A phenylalanine sits between a tyrosine and an arginine at the end of a helix, setting a greasy ring beside a positive charge. It belongs to our target, an RNA polymerase sigma factor from Bacillota.

Target sequence: MDDRELIELYFARDESAIKLTADRYGKYCFAIANNILASSEDAEEVVNETYLRAWNAIPPQKPAVFRLFLARITRNLSLNRYEKRNAKKRGGEAELALEELSECTAGSVSVDSELMKHELEKAVNVFLDGLPERERSIFLRRYFRFESNAEIAERFGISVNNLAVALSRTRKKLRKHLEKEGYFK

The starting design, a 64-residue minibinder: SEKEVIRKLARFALRSPRRIRRSVAEIDFDDDDDDEEERRRLLRAGLRKVFVTILLTLAKLASQ

Predicted starting complex, target first:
Amino acid sequence: MDDRELIELYFARDESAIKLTADRYGKYCFAIANNILASSEDAEEVVNETYLRAWNAIPPQKPAVFRLFLARITRNLSLNRYEKRNAKKRGGEAELALEELSECTAGSVSVDSELMKHELEKAVNVFLDGLPERERSIFLRRYFRFESNAEIAERFGISVNNLAVALSRTRKKLRKHLEKEGYFK
Amino acid sequence: SEKEVIRKLARFALRSPRRIRRSVAEIDFDDDDDDEEERRRLLRAGLRKVFVTILLTLAKLASQ
Repeated sequence: MDDRELIELYFARDESAIKLTADRYGKYCFAIANNILASSEDAEEVVNETYLRAWNAIPPQKPAVFRLFLARITRNLSLNRYEKRNAKKRGGEAELALEELSECTAGSVSVDSELMKHELEKAVNVFLDGLPERERSIFLRRYFRFESNAEIAERFGISVNNLAVALSRTRKKLRKHLEKEGYFK
Repeated sequence: SEKEVIRKLARFALRSPRRIRRSVAEIDFDDDDDDEEERRRLLRAGLRKVFVTILLTLAKLASQ
């Protein structure tokens, strides 16, 4: 059975077209999805959704090259899932990073005026300028970009344990700096 | 609850105005001396304002 005959089954609303598509192109679509997602479970779900999307698109679409039509659907679904997965991961890392920063505020006094906000901005800038370049880069990646400890440790060629120690030391420096400036006790 | 506030702050930090998010994204793209340019962009692009807002909110939470 060639692709033209298979597409005719879609137009005829013959549900056997779905199984025939899976038999012919299932491994092809899975390879595309798994190359992007690196997760067989996610890739299987994308492939199944590919079939549904093809079923709903044909008719009225009549793809000239069925293989490329399926590849486009599979790739778009895979990229969308990849982006959603990355956004969720970054949100989780942001929560963890902010929990670490909350330690800096233990026993703090309130700061609630626009003038004090401007002075705090200056104090943070002075703190960052005073850090050694390596410590500053690590701190910015963790607390401004929300990179995981594993990601940062790999980039700097150190253990996750040594990275965690470095971050803890820098957080303590920040608190001490801000206490000296009168923002935290 | 402290975890609920932290979750909302994380969403705020990640959904901040496009200018702030663009500054974070630009950190990776442009150079050979990432650390100095990264610092300057963060300080100039207003990400320090976001960071200060986070610190102030965490401090207010700690005082309750």

None of these binders has been made or tested, so all structures and binding outcomes are computed predictions.

## Reshaping a leucine

Problem: The starting binder has no reliable placement on the target, so its contacts are unknown. How does binding shift with Leu9→Ile, in its first helix?

Solution: Predicted binding shifts downward. Isoleucine generally suits helices less well, but the variant also lacks a reliable placement, so contacts offer no explanation.

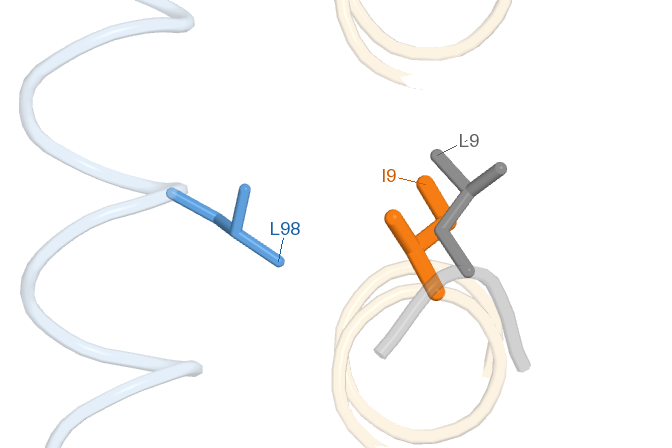
Leu9→Ile near target Leu98, with the old side chain gray, the new one orange and target residues blue. These views use one predicted model apiece and draw its polar contacts as dashes; the discussion ignores those that don't recur across predictions.

## Histidine at position 14

Problem: Leu14→His puts a polar ring on the same helix, again with no known contacts. Keep or toss?

Solution: Toss; predicted binding worsens. The binder still doesn't settle into position, and the cause is unclear.

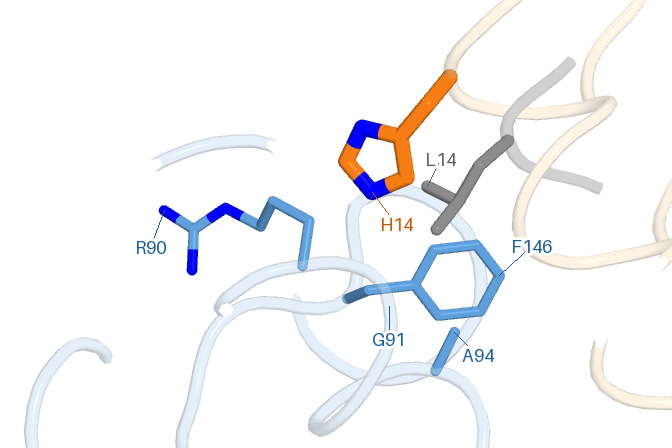
Leu14→His near target Arg90, Gly91, Ala94 and Phe146.

## Two threonines

Problem: Binder Arg48 and Ile54 lie on the second helix, their partners unknown. What happens with Arg48→Thr/Ile54→Thr?

Solution: Predicted binding improves greatly, and both mutations carry forward. The binder now docks. Its Thr48 rests against target Glu121, Val124 and Asn125, hydrogen-bonding to the last, while its Thr54 meets target Leu98. A short polar side chain may fit where arginine cannot, though neither mutation is tried alone.

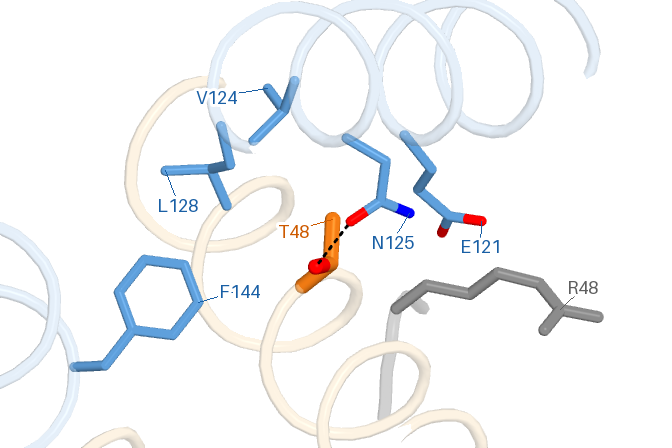
Arg48→Thr near target Glu121, Val124 and Asn125, with the old binder overlaid on the new pose.

## Enlarging two alanines

Problem: Binder Ala25 grazes target Arg72, and binder Ala59 grazes target Thr105 and Ser108. What does Ala25→Tyr/Ala59→Lys do to engagement?

Solution: Much weaker engagement is predicted. Tyr25 reaches target Leu79, Arg141, Arg145 and Glu147, and Lys59 reaches target Thr105, Val109 and Phe184. However, binder Lys49 loses its salt bridge to target Glu121. The added bulk may push the helices out of their better seating.

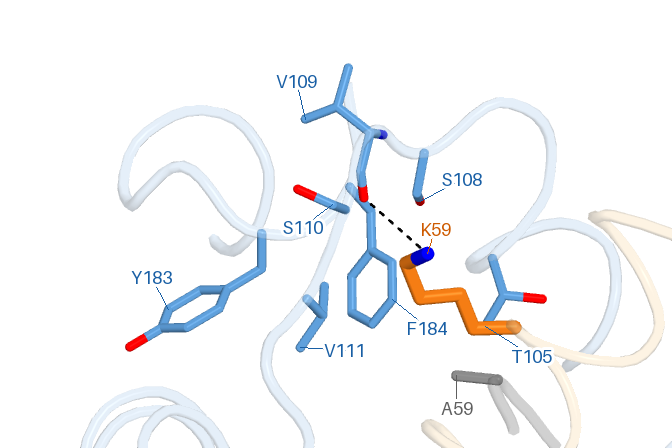
Ala59→Lys near target Thr105, Ser108, Val109 and Phe184.

## Arginine and serine

Problem: Binder Leu14 lies against target Arg90, Ala94 and Phe146, while binder Ala62 brushes target Thr105. Can Leu14→Arg/Ala62→Ser out-bind the best design so far?

Solution: No, it is predicted to fall far short. Ser62 hydrogen-bonds to the backbone of target Thr105, but Arg14 loses target Phe146 and sits beside target Arg90. Trading a hydrophobic contact for neighboring positive charges is a plausible cost.

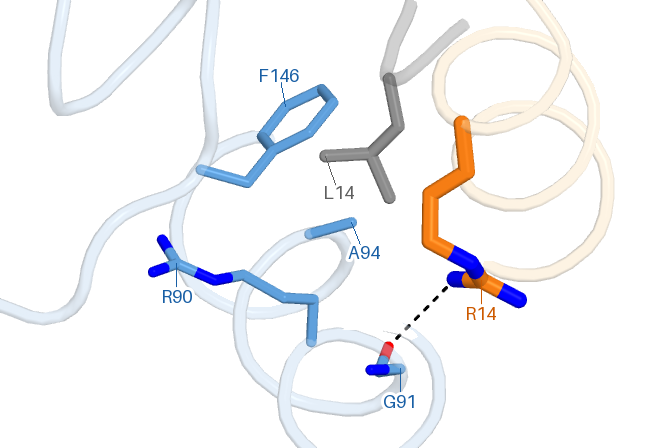
Leu14→Arg near target Arg90, Gly91, Ala94 and Phe146.

## Three hydrophobic replacements

Problem: Binder Ala10 touches target Ala94 and Glu95, and binder Arg21 meets target Leu79 and salt-bridges to Glu83. Binder Phe51 nestles among target Leu101, Val124, Phe139, Phe144 and Leu174. How does binding shift with Ala10→Met/Arg21→Ile/Phe51→Leu?

Solution: Predicted binding drops sharply, and reliable docking disappears. Leucine may underfill the pocket, although crowding by methionine or the missing salt bridge could also contribute.

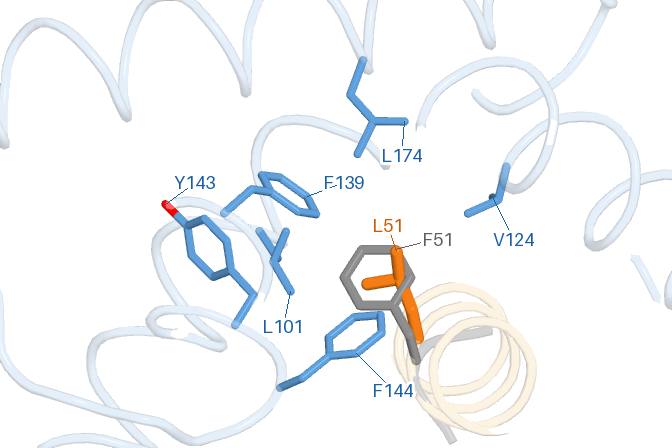
Phe51→Leu amid target Leu101, Val124, Phe139 and Phe144.

## Along the second helix

Problem: Binder Thr48 hydrogen-bonds to target Asn125. Binder Leu55 skims target Leu101, Thr105 and Leu178, and binder Ala62 skims that same threonine. Thr48→Ser/Leu55→Gly/Ala62→Leu: keep or toss?

Solution: Toss; predicted binding is far worse, with no dependable placement. Glycine may destabilize the helix, and serine lacks threonine's methyl group for packing, but the effects can't be separated.

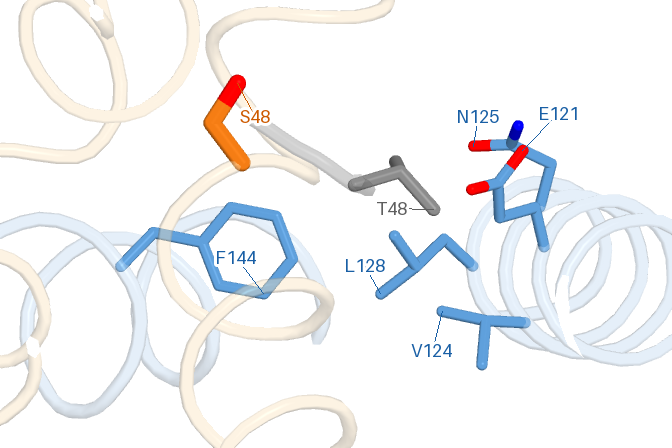
Thr48→Ser near target Glu121, Val124 and Asn125, with the variant overlaid on the earlier pose.

## Neutralizing two charges

Problem: Asp31, in the binder's loop, salt-bridges to target Arg67. Binder Arg44 does likewise with target Asp129 and also contacts target Asn125 and Leu128. What happens with Asp31→Gln/Arg44→Tyr?

Solution: Modelled binding gets much weaker. Gln31 has no lasting partner, and Tyr44 turns to target Arg136 and Leu140. Those contacts apparently fail to offset the combined losses, including both salt bridges.

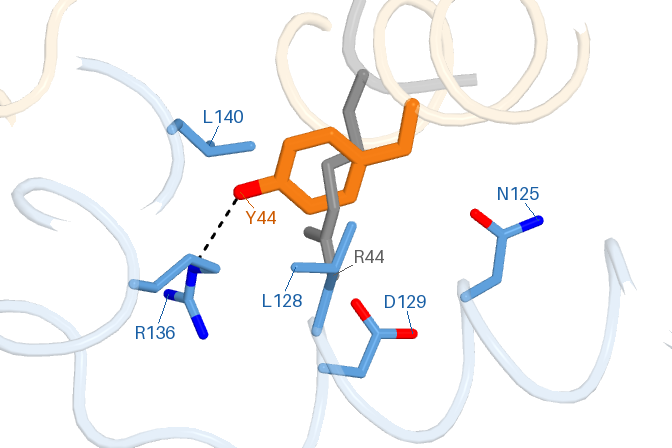
Arg44→Tyr near target Asn125, Asp129, Arg136 and Leu140.

## Moving an aromatic ring

Problem: Binder Leu9 leans on target Leu98, and binder Phe51 fills its hydrophobic pocket. What does Leu9→Tyr/Phe51→Met do to engagement?

Solution: Far weaker engagement is expected, and the docking becomes uncertain. Flexible methionine may be a poor substitute for a ring among the target's aromatics, though Tyr9 could share the blame.

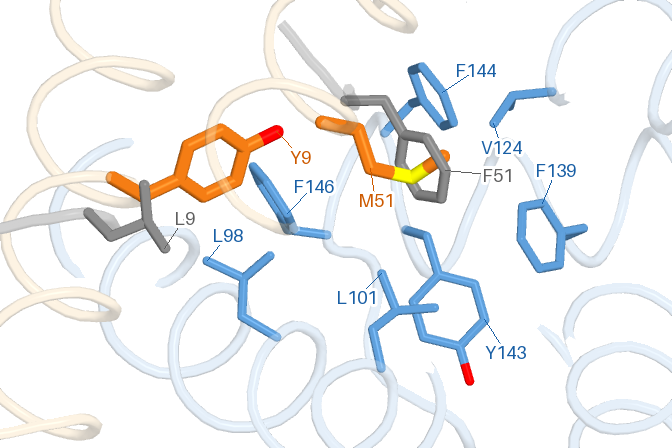
Leu9→Tyr/Phe51→Met near target Leu98, Leu101, Phe139 and Phe144.

## Near the helix ends

Problem: Binder Glu2 and Ser23 have no consistent contacts, and binder Ala62 just reaches target Thr105. Can Glu2→Arg/Ser23→Ala/Ala62→Ser out-bind the best design so far?

Solution: Yes, it is predicted to, and all three carry forward. Arg2 salt-bridges to target Glu99 and hydrogen-bonds to target Ser102. Ala23 stays off the interface and Ser62 makes only glancing contact, so the charge reversal seems the likeliest contributor. The gain comes despite binder Asp31 losing its salt bridge.

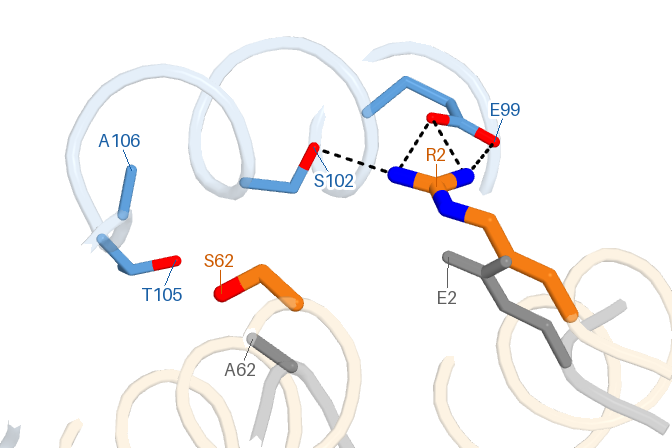
Glu2→Arg/Ala62→Ser near target Glu99, Ser102, Thr105 and Ala106.

## Two charges and a ring

Problem: Binder Arg2 pairs with target Glu99, binder Glu36 pairs with target Arg75 and touches Ile32, and binder Phe51 occupies the pocket. How does binding shift with Arg2→Asn/Glu36→Ile/Phe51→Ser?

Solution: Computed binding falls steeply, leaving no trustworthy placement. Removing two salt bridges while putting a small polar group in a greasy cavity probably costs too much.

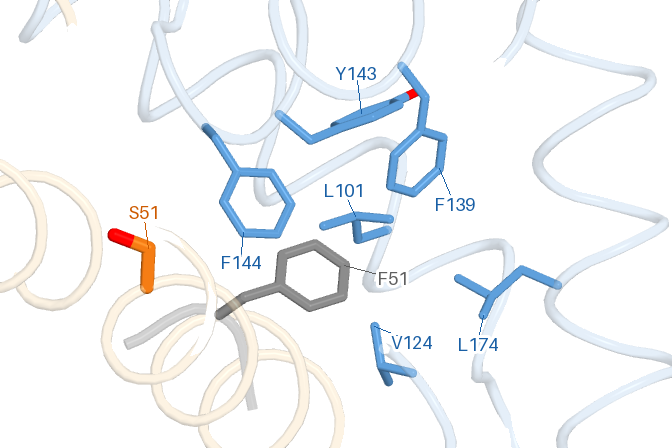
Phe51→Ser amid target Leu101, Val124, Phe139 and Phe144.

## Replacing a proline

Problem: Pro17, in the binder's first helix, has no regular target partner. Pro17→Gln: keep or toss?

Solution: Keep; predicted binding improves. Gln17 lies against target Phe146 and hydrogen-bonds to the backbone of target Phe144, as binder Arg21 now does too. This mutation acts alone, probably through the new contacts and perhaps by relieving proline's distortion of the helix.

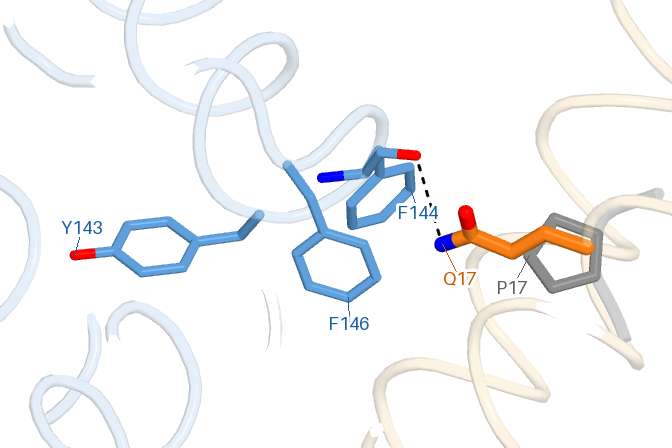
Pro17→Gln near target Tyr143, Phe144 and Phe146.

## Redistributing arginines

Problem: Binder Arg40 touches target Asn35, and binder Ser62 brushes target Thr105 and Ala106. Binder Arg44 pairs with target Asp129 but lies near target Arg136. What happens with Arg40→Phe/Arg44→Ile/Ser62→Arg?

Solution: Predicted binding is roughly unchanged, so none is adopted. Phe40 finds no steady partner, Ile44 meets target Leu140 and Phe144, and Arg62 meets target Ala106. Hydrophobic packing and reduced repulsion may balance the lost salt bridge.

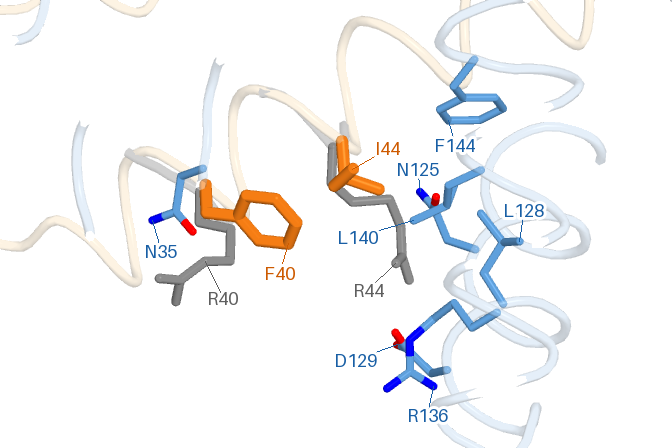
Arg40→Phe/Arg44→Ile near target Asn35, Asp129, Leu140 and Phe144.

## Two hydroxyl groups

Problem: Binder Arg18 salt-bridges to target Glu83, while binder Leu56 contacts target Val111, Lys117 and Leu120. What does Arg18→Tyr/Leu56→Thr do to engagement?

Solution: Essentially no change is predicted, and the best design so far stands. Tyr18 spreads across target Leu79, Tyr82 and Glu83, while Thr56 retains only target Val111. Gains and losses may cancel.

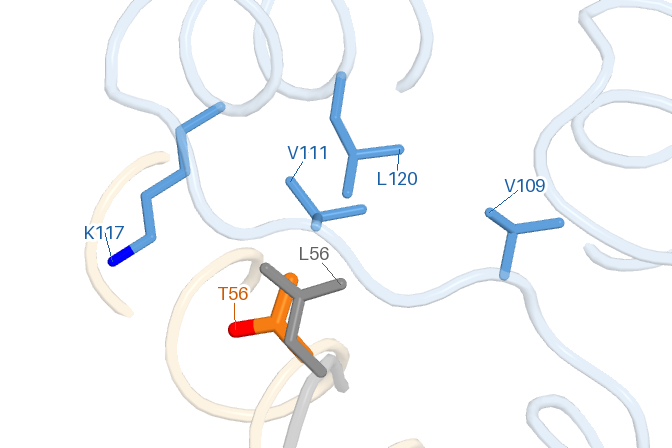
Leu56→Thr near target Val109, Val111, Lys117 and Leu120.

## A lysine and two tyrosines

Problem: Binder Arg18, Arg39 and Leu55 contact target Glu83, Arg75 and Leu101, respectively. Can Arg18→Lys/Arg39→Tyr/Leu55→Tyr out-bind the best design so far?

Solution: No, the prediction is a tie, and the variant is set aside. Tyr39 stays against target Arg75, and Tyr55 reaches target Thr105, Leu174, Leu178 and Phe184. Lys18 gives up the salt bridge to target Glu83, possibly offsetting that broader packing.

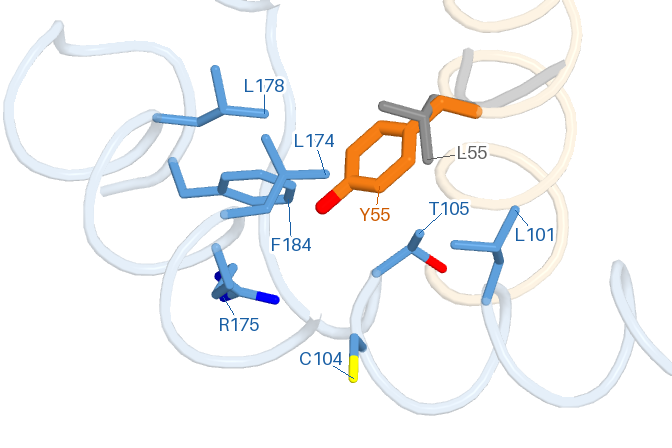
Leu55→Tyr near target Leu101, Thr105, Leu174, Leu178 and Phe184.

## Size, charge and branching

Problem: Binder Phe12 and Glu38 make no sustained contacts, and binder Leu56 meets target Val111, Lys117 and Leu120. How does binding shift with Phe12→Trp/Glu38→Arg/Leu56→Ile?

Solution: Predicted binding hardly shifts, so these are left behind. Ile56 keeps the same partners, and binder Trp12 and Arg38 remain off the interface, which probably explains the tie.

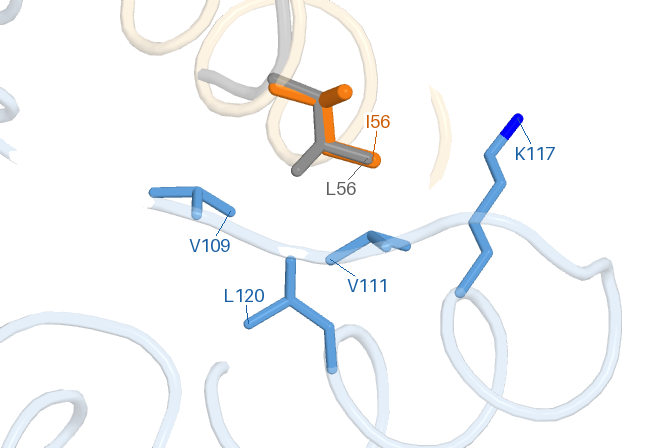
Leu56→Ile near target Val109, Val111, Lys117 and Leu120.

## What this target wants

The best design overall carries Glu2→Arg/Pro17→Gln/Ser23→Ala/Arg48→Thr/Ile54→Thr/Ala62→Ser. Its interface is confidently modelled, and it is predicted to bind far better than the start.

Final sequence: SRKEVIRKLARFALRSQRRIRRAVAEIDFDDDDDDEEERRRLLRAGLTKVFVTTLLTLAKLSSQ

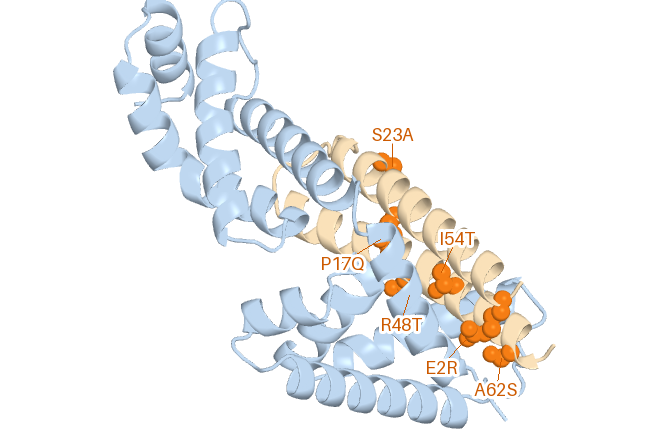
The final complex, with the target pale blue, the binder pale orange and side chains changed from the start as orange spheres.

The predictions favor phenylalanine at binder position 51, seated in the target's pocket around Val124, Phe139 and Phe144. Every variant replacing it loses reliable docking, though each carries other mutations too. Nearby, they favor the pair of threonines at binder positions 48 and 54, facing target Asn125 and Leu98.

On the binder's first helix, they favor glutamine over proline at 17, where it can bond to the target backbone. They probably also favor arginine at 2, opposite target Glu99, and leucine at 14, against target Phe146.

Binder positions 18 and 56 appear tolerant, and 44 and 55 accept some hydrophobic replacements. The predictions argue against histidine or arginine at 14 and against enlarging 25 and 59 together. They also disfavor combinations that put tyrosine at 44, put glycine at 55 or take the ring away from 51.